# Mutating a minibinder against a clostridial aldolase

The target is bifunctional 4-hydroxy-2-oxoglutarate aldolase/2-dehydro-3-deoxy-phosphogluconate aldolase from Clostridia.

Target sequence: MKSLIEQMTENKIIAIVRGLAPEQVVPAVEALYRGGIRLVEVTFNQSDPDGDRQLADSISRLAGHFADRMRIGAGTVLSGTQVQIAADAGARFIISPNVNEAVIRETLRQSLISIPGALTPSEIMRAHELGAHFVKLFPAGSMGIDYFKAIRAPISHVRMMAVGGIDTDNMADWLKAGAAGFGIGGNLVSKTLIDQERYDELAELAARFTAAVS

Starting binder sequence: DEEDLSPEEREAAAYRAYRANRDARRMLRRFLEADPDEDEVERFAEGLNEAQRDLLYEMLANDRELRRRQ

In silico complex, binder last:
Amino acid sequence: MKSLIEQMTENKIIAIVRGLAPEQVVPAVEALYRGGIRLVEVTFNQSDPDGDRQLADSISRLAGHFADRMRIGAGTVLSGTQVQIAADAGARFIISPNVNEAVIRETLRQSLISIPGALTPSEIMRAHELGAHFVKLFPAGSMGIDYFKAIRAPISHVRMMAVGGIDTDNMADWLKAGAAGFGIGGNLVSKTLIDQERYDELAELAARFTAAVS
Amino acid sequence: DEEDLSPEEREAAAYRAYRANRDARRMLRRFLEADPDEDEVERFAEGLNEAQRDLLYEMLANDRELRRRQ
Repeated sequence: MKSLIEQMTENKIIAIVRGLAPEQVVPAVEALYRGGIRLVEVTFNQSDPDGDRQLADSISRLAGHFADRMRIGAGTVLSGTQVQIAADAGARFIISPNVNEAVIRETLRQSLISIPGALTPSEIMRAHELGAHFVKLFPAGSMGIDYFKAIRAPISHVRMMAVGGIDTDNMADWLKAGAAGFGIGGNLVSKTLIDQERYDELAELAARFTAAVS
Repeated sequence: DEEDLSPEEREAAAYRAYRANRDARRMLRRFLEADPDEDEVERFAEGLNEAQRDLLYEMLANDRELRRRQ
């Protein structure tokens, strides 16, 4: 049986689901699944006082629906309490926008995969030393592949994901530069298609992304 | 199958999934906090259902990755 780290390295794509209504969550992710997506992150809405409950509900719906067919994680995690909420709901990995020691330590205490966001060598190495399994470079597209290659030269032993500005026409270049995977939001998880219930088109879009990393 | 469920039935199913996962995770964390050896893990796993076993071995694999780095 493949570990979650192996699954992430093989599948490469984590689809980032942000801001969907409860009734949209399962149909949208089902379309992504039909396109070959096997890893989904659902993001906390930090500005909504009901956001933690909504995150737990979305993850529970997805975990119940997909069981072992999909691994669901939580994103935009900013506190240890949010790690606990996500874990109880069924999250198997925790993605954060920054290197927060409390988030990383609680993630590891829960035996979950930790994927904190970072930009600089010091942040990347701090996350790695705290025990993070992957480190995401965010925003990757704005920083560029040359920046990433410069990071990789002295820090090639840390699994890194590229997040931000990723689409089908640049993924191969990021992989060649040493990216272990990607987090992809609106370019893949199209709110327009979802709001219009165009799920066959969403599945086709997802298939283009999964083909690009094959 | 979930296409055939009413909104209320979907909500109830989500809540059952939530509770099942929370309860399993809490049981498994208590077990793992005792730092069991491989024989203890194997015997414990024999009493679990398939979903619980999947979660147990995933949690162990994640922990083992960290130990390998240290």

All structures and binding outcomes here are computer predictions, not measurements.

1. What happens on mutating the binder's Asn62 to Asp, given that Asn62 hydrogen-bonds to the backbone of the target's Ser111 and rests against Ile113? The design is predicted to bind far worse, with no reliable placement on the target. A likely reason is that an amide can donate a hydrogen bond to a backbone carbonyl, whereas a carboxylate cannot and brings charge beside a hydrophobic side chain. The starting design remains the running best.

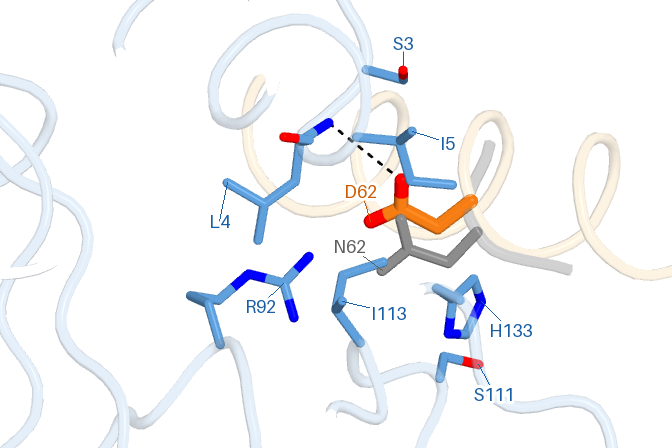
Asn62 to Asp near the target's Ser111 and Ile113, with the old side chain gray, the new one orange and target residues blue. In every panel, a dashed line is a polar contact in that particular model; the text follows the consensus of the predictions, so the two can differ.

2. How does the binder take Asn21 to Gln, Arg26 to Gln, Ala61 to Pro and Glu65 to Ile? On the target, Asn21 hydrogen-bonds to the backbone of Ala87 and Asp88, Arg26 pairs with Asp88, Ala61 grazes Ser3, and Glu65 pairs with Arg159 while touching Ile5 and His133. The predicted effect is strongly negative, and no trustworthy pose emerges. Removing two salt bridges and putting proline in a helix could each contribute.

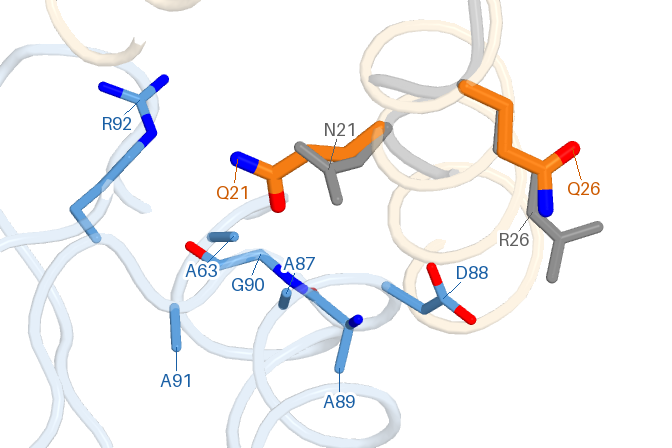
Asn21 to Gln and Arg26 to Gln, laid onto the earlier design's pose near the target's Ala87 and Asp88.

3. What about Arg10 to His, Asn21 to Thr, Arg25 to Lys and Leu66 to Met? Arg10 brushes the target's Arg61, Asn21 holds its two backbone bonds, Arg25 lies on Ala87 and bonds to the Gln110 backbone, and Leu66 covers Leu108 and Gly131. This variant is expected to be a weaker binder. Lys25 keeps the Gln110 bond and Met66 keeps Leu108, but Thr21 hardly reaches the target, and the binder's Asp54 loses its salt bridges. The missing polar contacts may account for the decline.

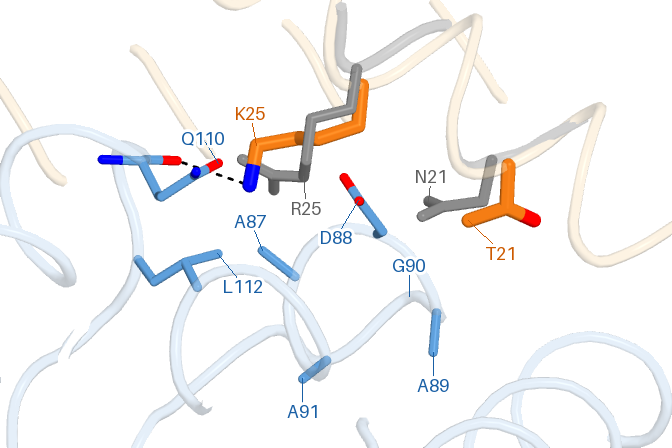
Arg25 to Lys and Asn21 to Thr beside the target's Ala87, Asp88 and Gln110.

4. What follows from Ala14 to Gly, Arg25 to Tyr, Leu55 to Thr and Ala61 to Val? These binder residues meet, respectively, the target's Arg61, Ala87 and Gln110, Arg92, and, faintly, Ser3. The modelled interaction gets much weaker, and the binder shifts. Tyr25 finds the target's Arg92 and Leu112 and bonds to the backbone of Gln110 and Ser111, but Thr55 has no lasting contact and the binder's Asn21 loses its bond to Ala87. The new contacts seem to come at the expense of the original fit.

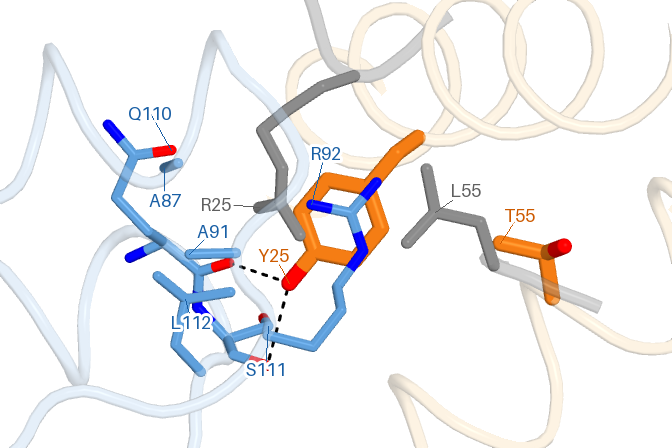
Arg25 to Tyr and Leu55 to Thr near the target's Arg92, Gln110, Ser111 and Leu112.

5. What does shortening the binder's Glu58 to Asp do, when Glu58 touches the target's Leu4 and forms salt bridges with Arg71 and Arg92? The mutation is predicted to stabilize the complex, and it is carried forward in the new running best. Asp58 keeps only the Arg92 bridge, while the binder's Arg26 loses its bridge to the target's Asp88. The contacts do not explain the gain, though a shorter acid may pair with Arg92 at less cost in flexibility.

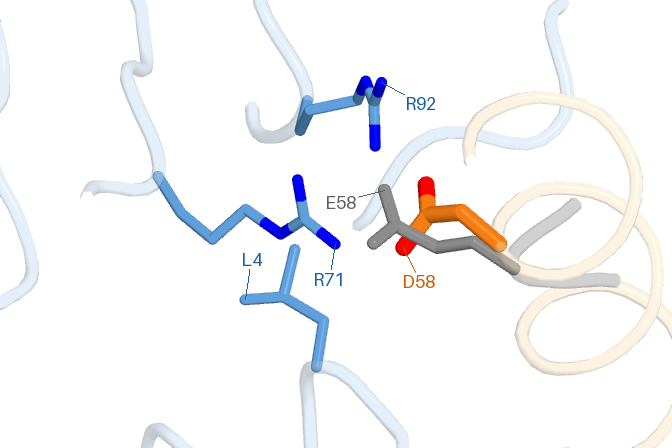
Glu58 to Asp with the target's Leu4, Arg71 and Arg92.

6. How do Ala14 to Val, Arg22 to Lys, Leu55 to Ala and Arg69 to Met fare? Ala14 now only skims the target around Arg61, Arg22 contacts Asp88, Leu55 leans on Arg92, and Arg69 hydrogen-bonds to His128, Gly131 and Ala132. The design is predicted to bind worse. Val14 and Lys22 settle against the target's Arg61 and Asp88, but Ala55 scarcely reaches Arg92 and Met69 merely touches His133. Methionine cannot reproduce arginine's fan of hydrogen bonds, one plausible cost among these changes.

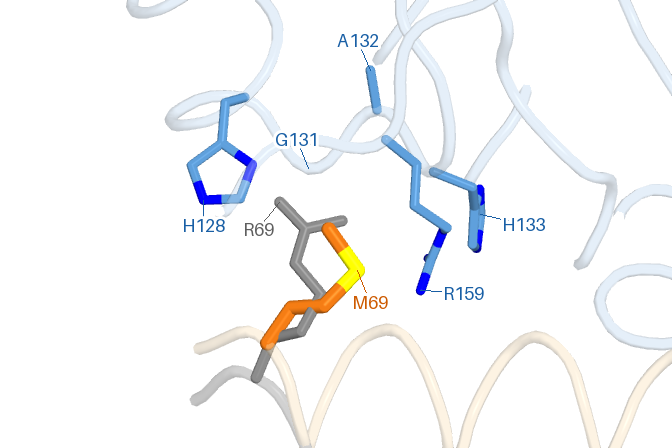
Arg69 to Met near the target's His128, Gly131, Ala132 and His133.

7. What comes of mutating Glu2 to Val, in the binder's opening loop, where Glu2 touches and hydrogen-bonds to the target's His65? Predicted binding is essentially unchanged, and the running best keeps Glu2. Val2 makes no persistent contact, which suggests that the original bond, on a probably mobile chain end, contributes little.

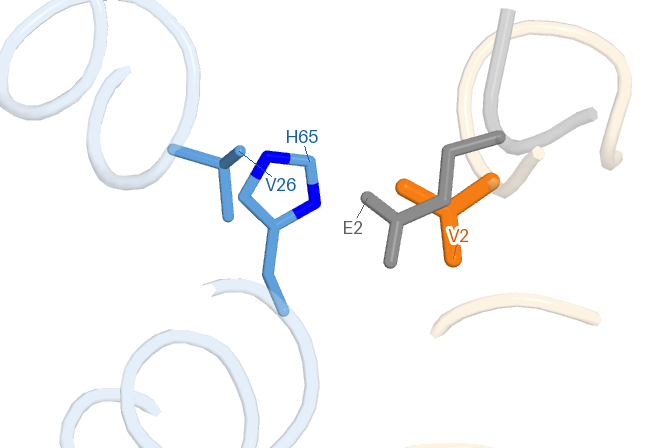
Glu2 to Val near the target's Val26 and His65.

8. What is the effect of Asn21 to Tyr alone, replacing the amide that bonds to the backbone of the target's Ala87 and Asp88? The modelled interaction gets weaker. The ring lies against the target's Asp88, Ala89 and Gly90, and the binder's Arg26 regains its salt bridge, but both backbone bonds are gone. This site appears to value a precisely placed amide above added surface.

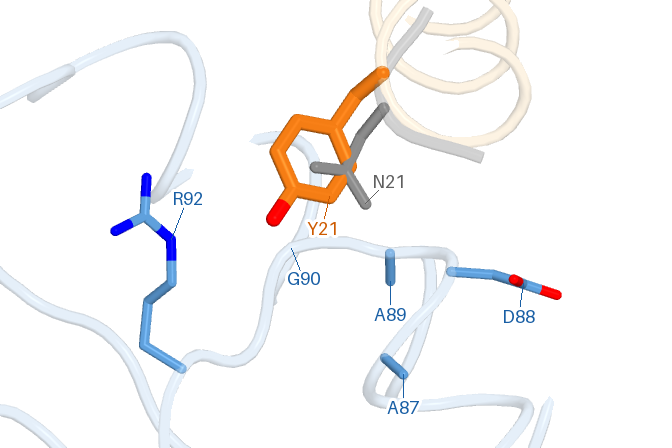
Asn21 to Tyr beside the target's Ala87, Asp88, Ala89 and Gly90.

9. What if the binder's Asp63, which hydrogen-bonds to the target's Ser111, is lengthened by mutating Asp63 to Glu? The predicted effect is about neutral, so Asp63 stays. Glu63 keeps the bond and adds some packing on Ser111. Either acid can apparently present an acceptor to this serine.

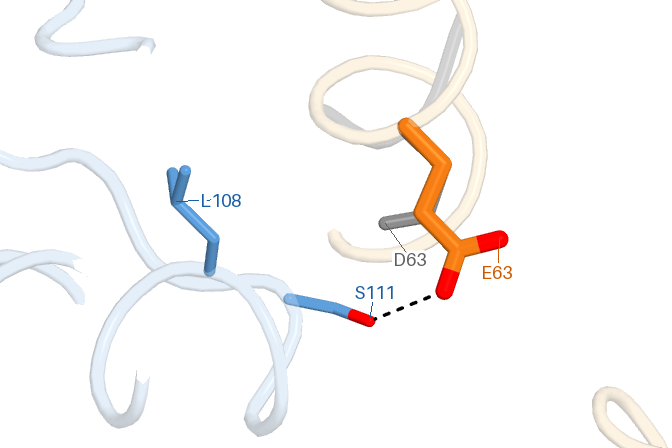
Asp63 to Glu with the target's Leu108 and Ser111.

10. What results from Glu11 to Ile, Tyr18 to His, Met59 to His and Asp63 to Thr? Glu11 grazes the target's Arg61, Tyr18 rests on Asp88 and Ala89, and both Met59 and Asp63 contact Ser111. The set is predicted to destabilize the complex severely, leaving no dependable pose. Disturbing both contact helices at once may be too much, but no single mutation can be blamed.

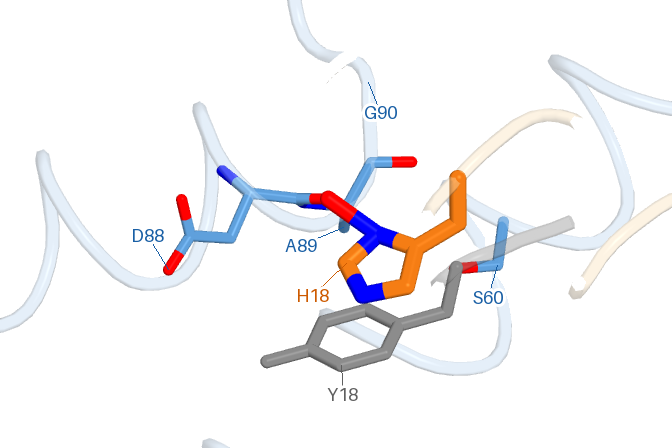
Tyr18 to His near the target's Ser60, Asp88 and Ala89.

11. Where do Arg25 to Leu, Met59 to Tyr, Asp63 to Val and Leu66 to Asn lead? Arg25 touches the target's Ala87 and now bonds to both the backbone and side chain of Gln110, Met59 and Asp63 meet Ser111, and Leu66 covers Leu108 and Gly131. The result is expected to be a far weaker binder. The pose moves, Leu25 and Asn66 retain only glancing contacts, and the binder's Asn21 loses both backbone bonds. Packing by Tyr59 and Val63 on the target's Ser111 seems a poor substitute for the lost hydrogen bonds and hydrophobic cover.

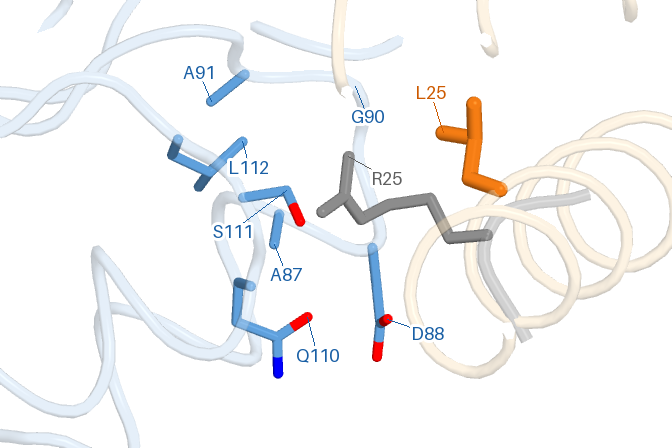
Arg25 to Leu near the target's Ala87, Asp88 and Gln110.

12. How does the design respond to Asp54 to Lys, Met59 to Ile, Asn62 to Gln and Leu66 to Met? Asp54 bridges the target's Arg71 and Arg92 but sits near the like-charged Asp68, while the other three line Ser111, Ile113, Leu108 and Gly131. The modelled interaction gets much weaker. Lys54 pairs with the target's Asp68 at the price of both arginine bridges, and Gln62 touches Ser111 without the backbone bond. Along with the first trial, this hints that position 62 needs asparagine's length as well as its amide, although the other mutations may share the cost.

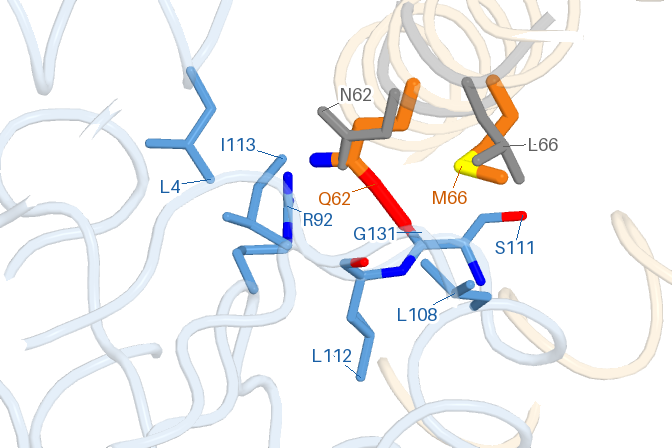
Asn62 to Gln and Leu66 to Met near the target's Leu108, Ser111, Ile113 and Gly131.

13. What does Glu2 to Met do, again replacing the residue that bonds to the target's His65? The design is predicted to bind about as well as the running best, which stays in place. Met2 lies against the target's Val26 instead. As with valine, the binder's chain end seems to matter little.

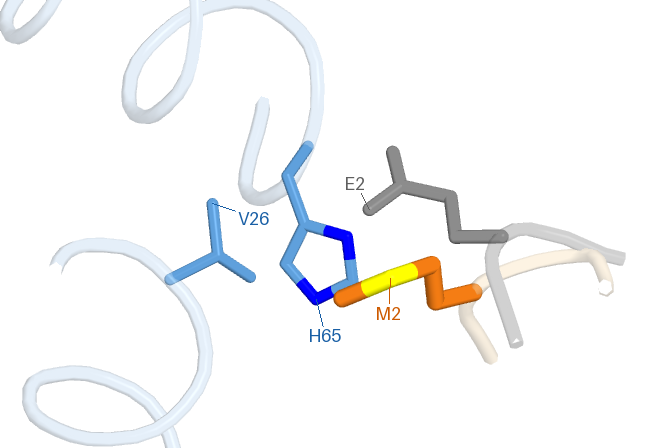
Glu2 to Met with the target's Val26 and His65.

14. What happens with Tyr18 to Met, exchanging the ring on the target's Asp88 and Ala89 for a flexible chain? The predicted effect is negative. Met18 reaches the target's Ala56, Ser60 and Ala89 but leaves Asp88, and the binder's Arg25 loses its bond to the Gln110 side chain. A broad, rigid ring probably suits this surface better, even though methionine touches more residues.

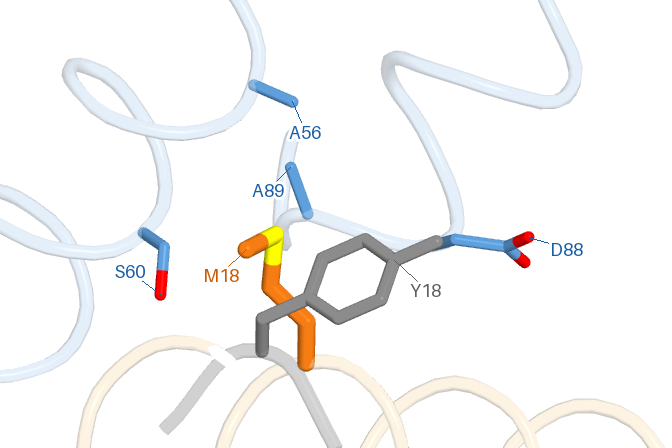
Tyr18 to Met among the target's Ala56, Ser60, Asp88 and Ala89.

15. What about Glu2 to Thr, Leu55 to Tyr, Asp58 to Gln and Arg69 to Tyr? Glu2 bonds to the target's His65, Leu55 and Asp58 engage Arg92, and Arg69 bonds to His128, Gly131 and Ala132. The design is predicted to bind much worse. Thr2 and Tyr55 keep their partners, but Gln58 turns a salt bridge into a neutral hydrogen bond, and Tyr69 only rests on the target's His128. The lost charge pair and hydrogen bonds are the likeliest causes.

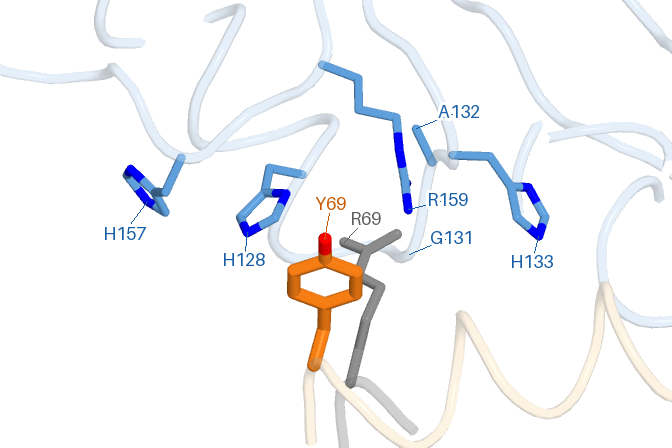
Arg69 to Tyr near the target's His128, Gly131 and Ala132.

16. What comes of Arg10 to Gln, Glu11 to Lys, Tyr15 to Asp and Ala17 to Phe, all on the binder's first helix? Arg10 and Glu11 brush the target's Arg61, Ala17 brushes Ser60, and Tyr15 has no stable contact. This variant is expected to be a stronger binder, and all four mutations pass into the running best. Phe17 spreads over the target's Ser60, Ala63 and Gly64, Lys11 meets Asp57, and the binder's Ala14 settles on Ser60, while Gln10 and Asp15 add no firm contact. Small target residues plausibly leave room for a flat ring, and lysine suits an acidic neighbor, though neither mutation is tested alone.

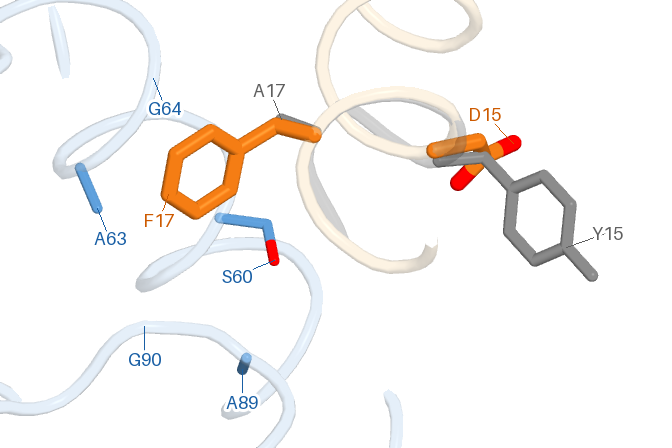
Ala17 to Phe and Tyr15 to Asp, with the target's Ser60, Ala63 and Gly64.

17. How do Glu2 to His, Ala14 to Tyr, Phe17 to Leu and Glu65 to Val turn out? Glu2 bonds to the target's His65, Ala14 sits on Ser60 and Arg61, Phe17 spans Ser60, Ala63 and Gly64, and Glu65 pairs with Arg159 beside Ile5 and His133. Together they are predicted to destabilize the complex. On the target, Tyr14 keeps only Arg61, Leu17 keeps only Gly64, and Val65 retains the packing without the salt bridge. Reduced cover and the missing charge pair may both count.

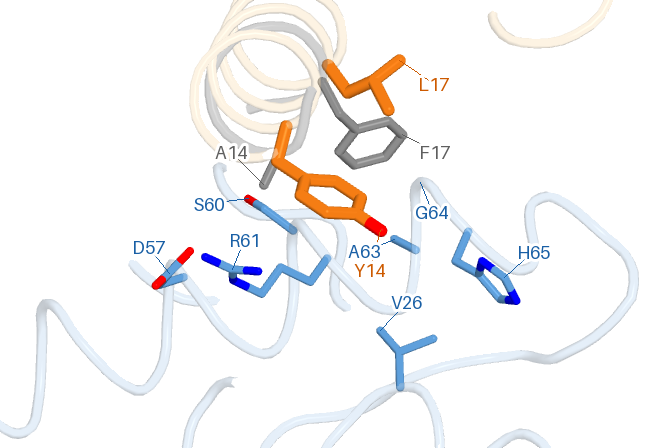
Ala14 to Tyr and Phe17 to Leu near the target's Ser60, Arg61, Ala63 and Gly64.

18. What follows from Gln10 to Lys, Tyr18 to Glu, Asp54 to Val and Asp63 to Val? Gln10 grazes the target's Arg61, Tyr18 covers Asp88 and Ala89, Asp54 bridges Arg71 and Arg92, and Asp63 bonds to Ser111. The modelled interaction gets weaker. Glu18 touches only Ala89, Val54 rests on the target's Met1 and Asp68, and Val63 hardly meets Ser111. The binder's Asp58 picks up Arg71, but that apparently cannot offset the lost ring and polar contacts.

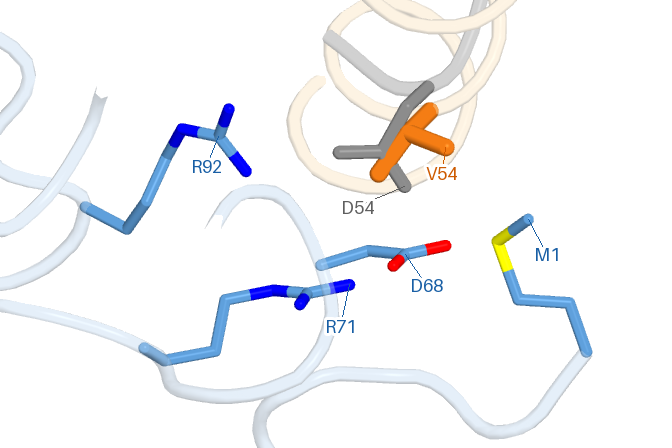
Asp54 to Val among the target's Met1, Asp68, Arg71 and Arg92.

The best design overall comes from trial 16 and is predicted to bind better than the start. It carries Arg10 to Gln, Glu11 to Lys, Tyr15 to Asp, Ala17 to Phe and Glu58 to Asp.

Final binder sequence: DEEDLSPEEQKAAADRFYRANRDARRMLRRFLEADPDEDEVERFAEGLNEAQRDLLYDMLANDRELRRRQ

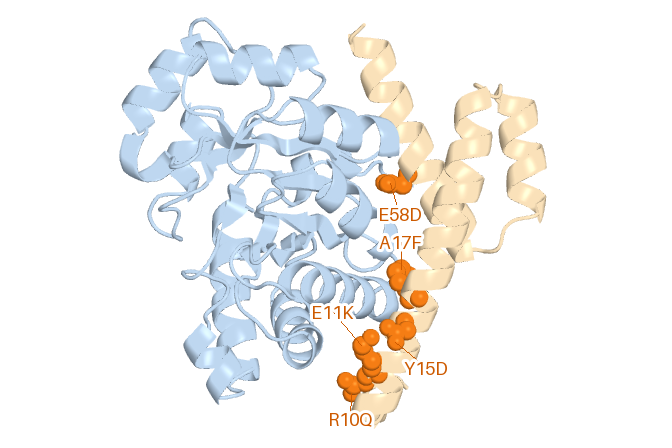
The whole final complex, with the target pale blue, the binder pale orange and side chains that differ from the start as orange spheres.

The predictions favor a binder that combines hydrogen bonds to the target's backbone with flat packing and paired charges. Single mutations give the clearest guidance: Asn62 for the backbone of the target's Ser111, Asn21 for that of Ala87 and Asp88, Tyr18 over Asp88 and Ala89, and the shorter acid at binder position 58 facing Arg92.

Grouped mutations suggest, less certainly, Phe17 over the target's Ser60, Ala63 and Gly64, Lys11 by Asp57, and leucines at binder positions 55 and 66 against Arg92 and Leu108. They also support arginines at binder positions 25 and 69 to bond with the target's Gln110 and its His128 to Ala132 stretch, and acids at binder positions 54 and 65 for Arg71, Arg92 and Arg159.

Binder position 2 tolerates Val or Met, and position 63 accepts either acid. The predictions disfavor a negative charge at binder position 62, giving up the ring at 18, and trading well-placed hydrogen bonds or salt bridges for bulk alone.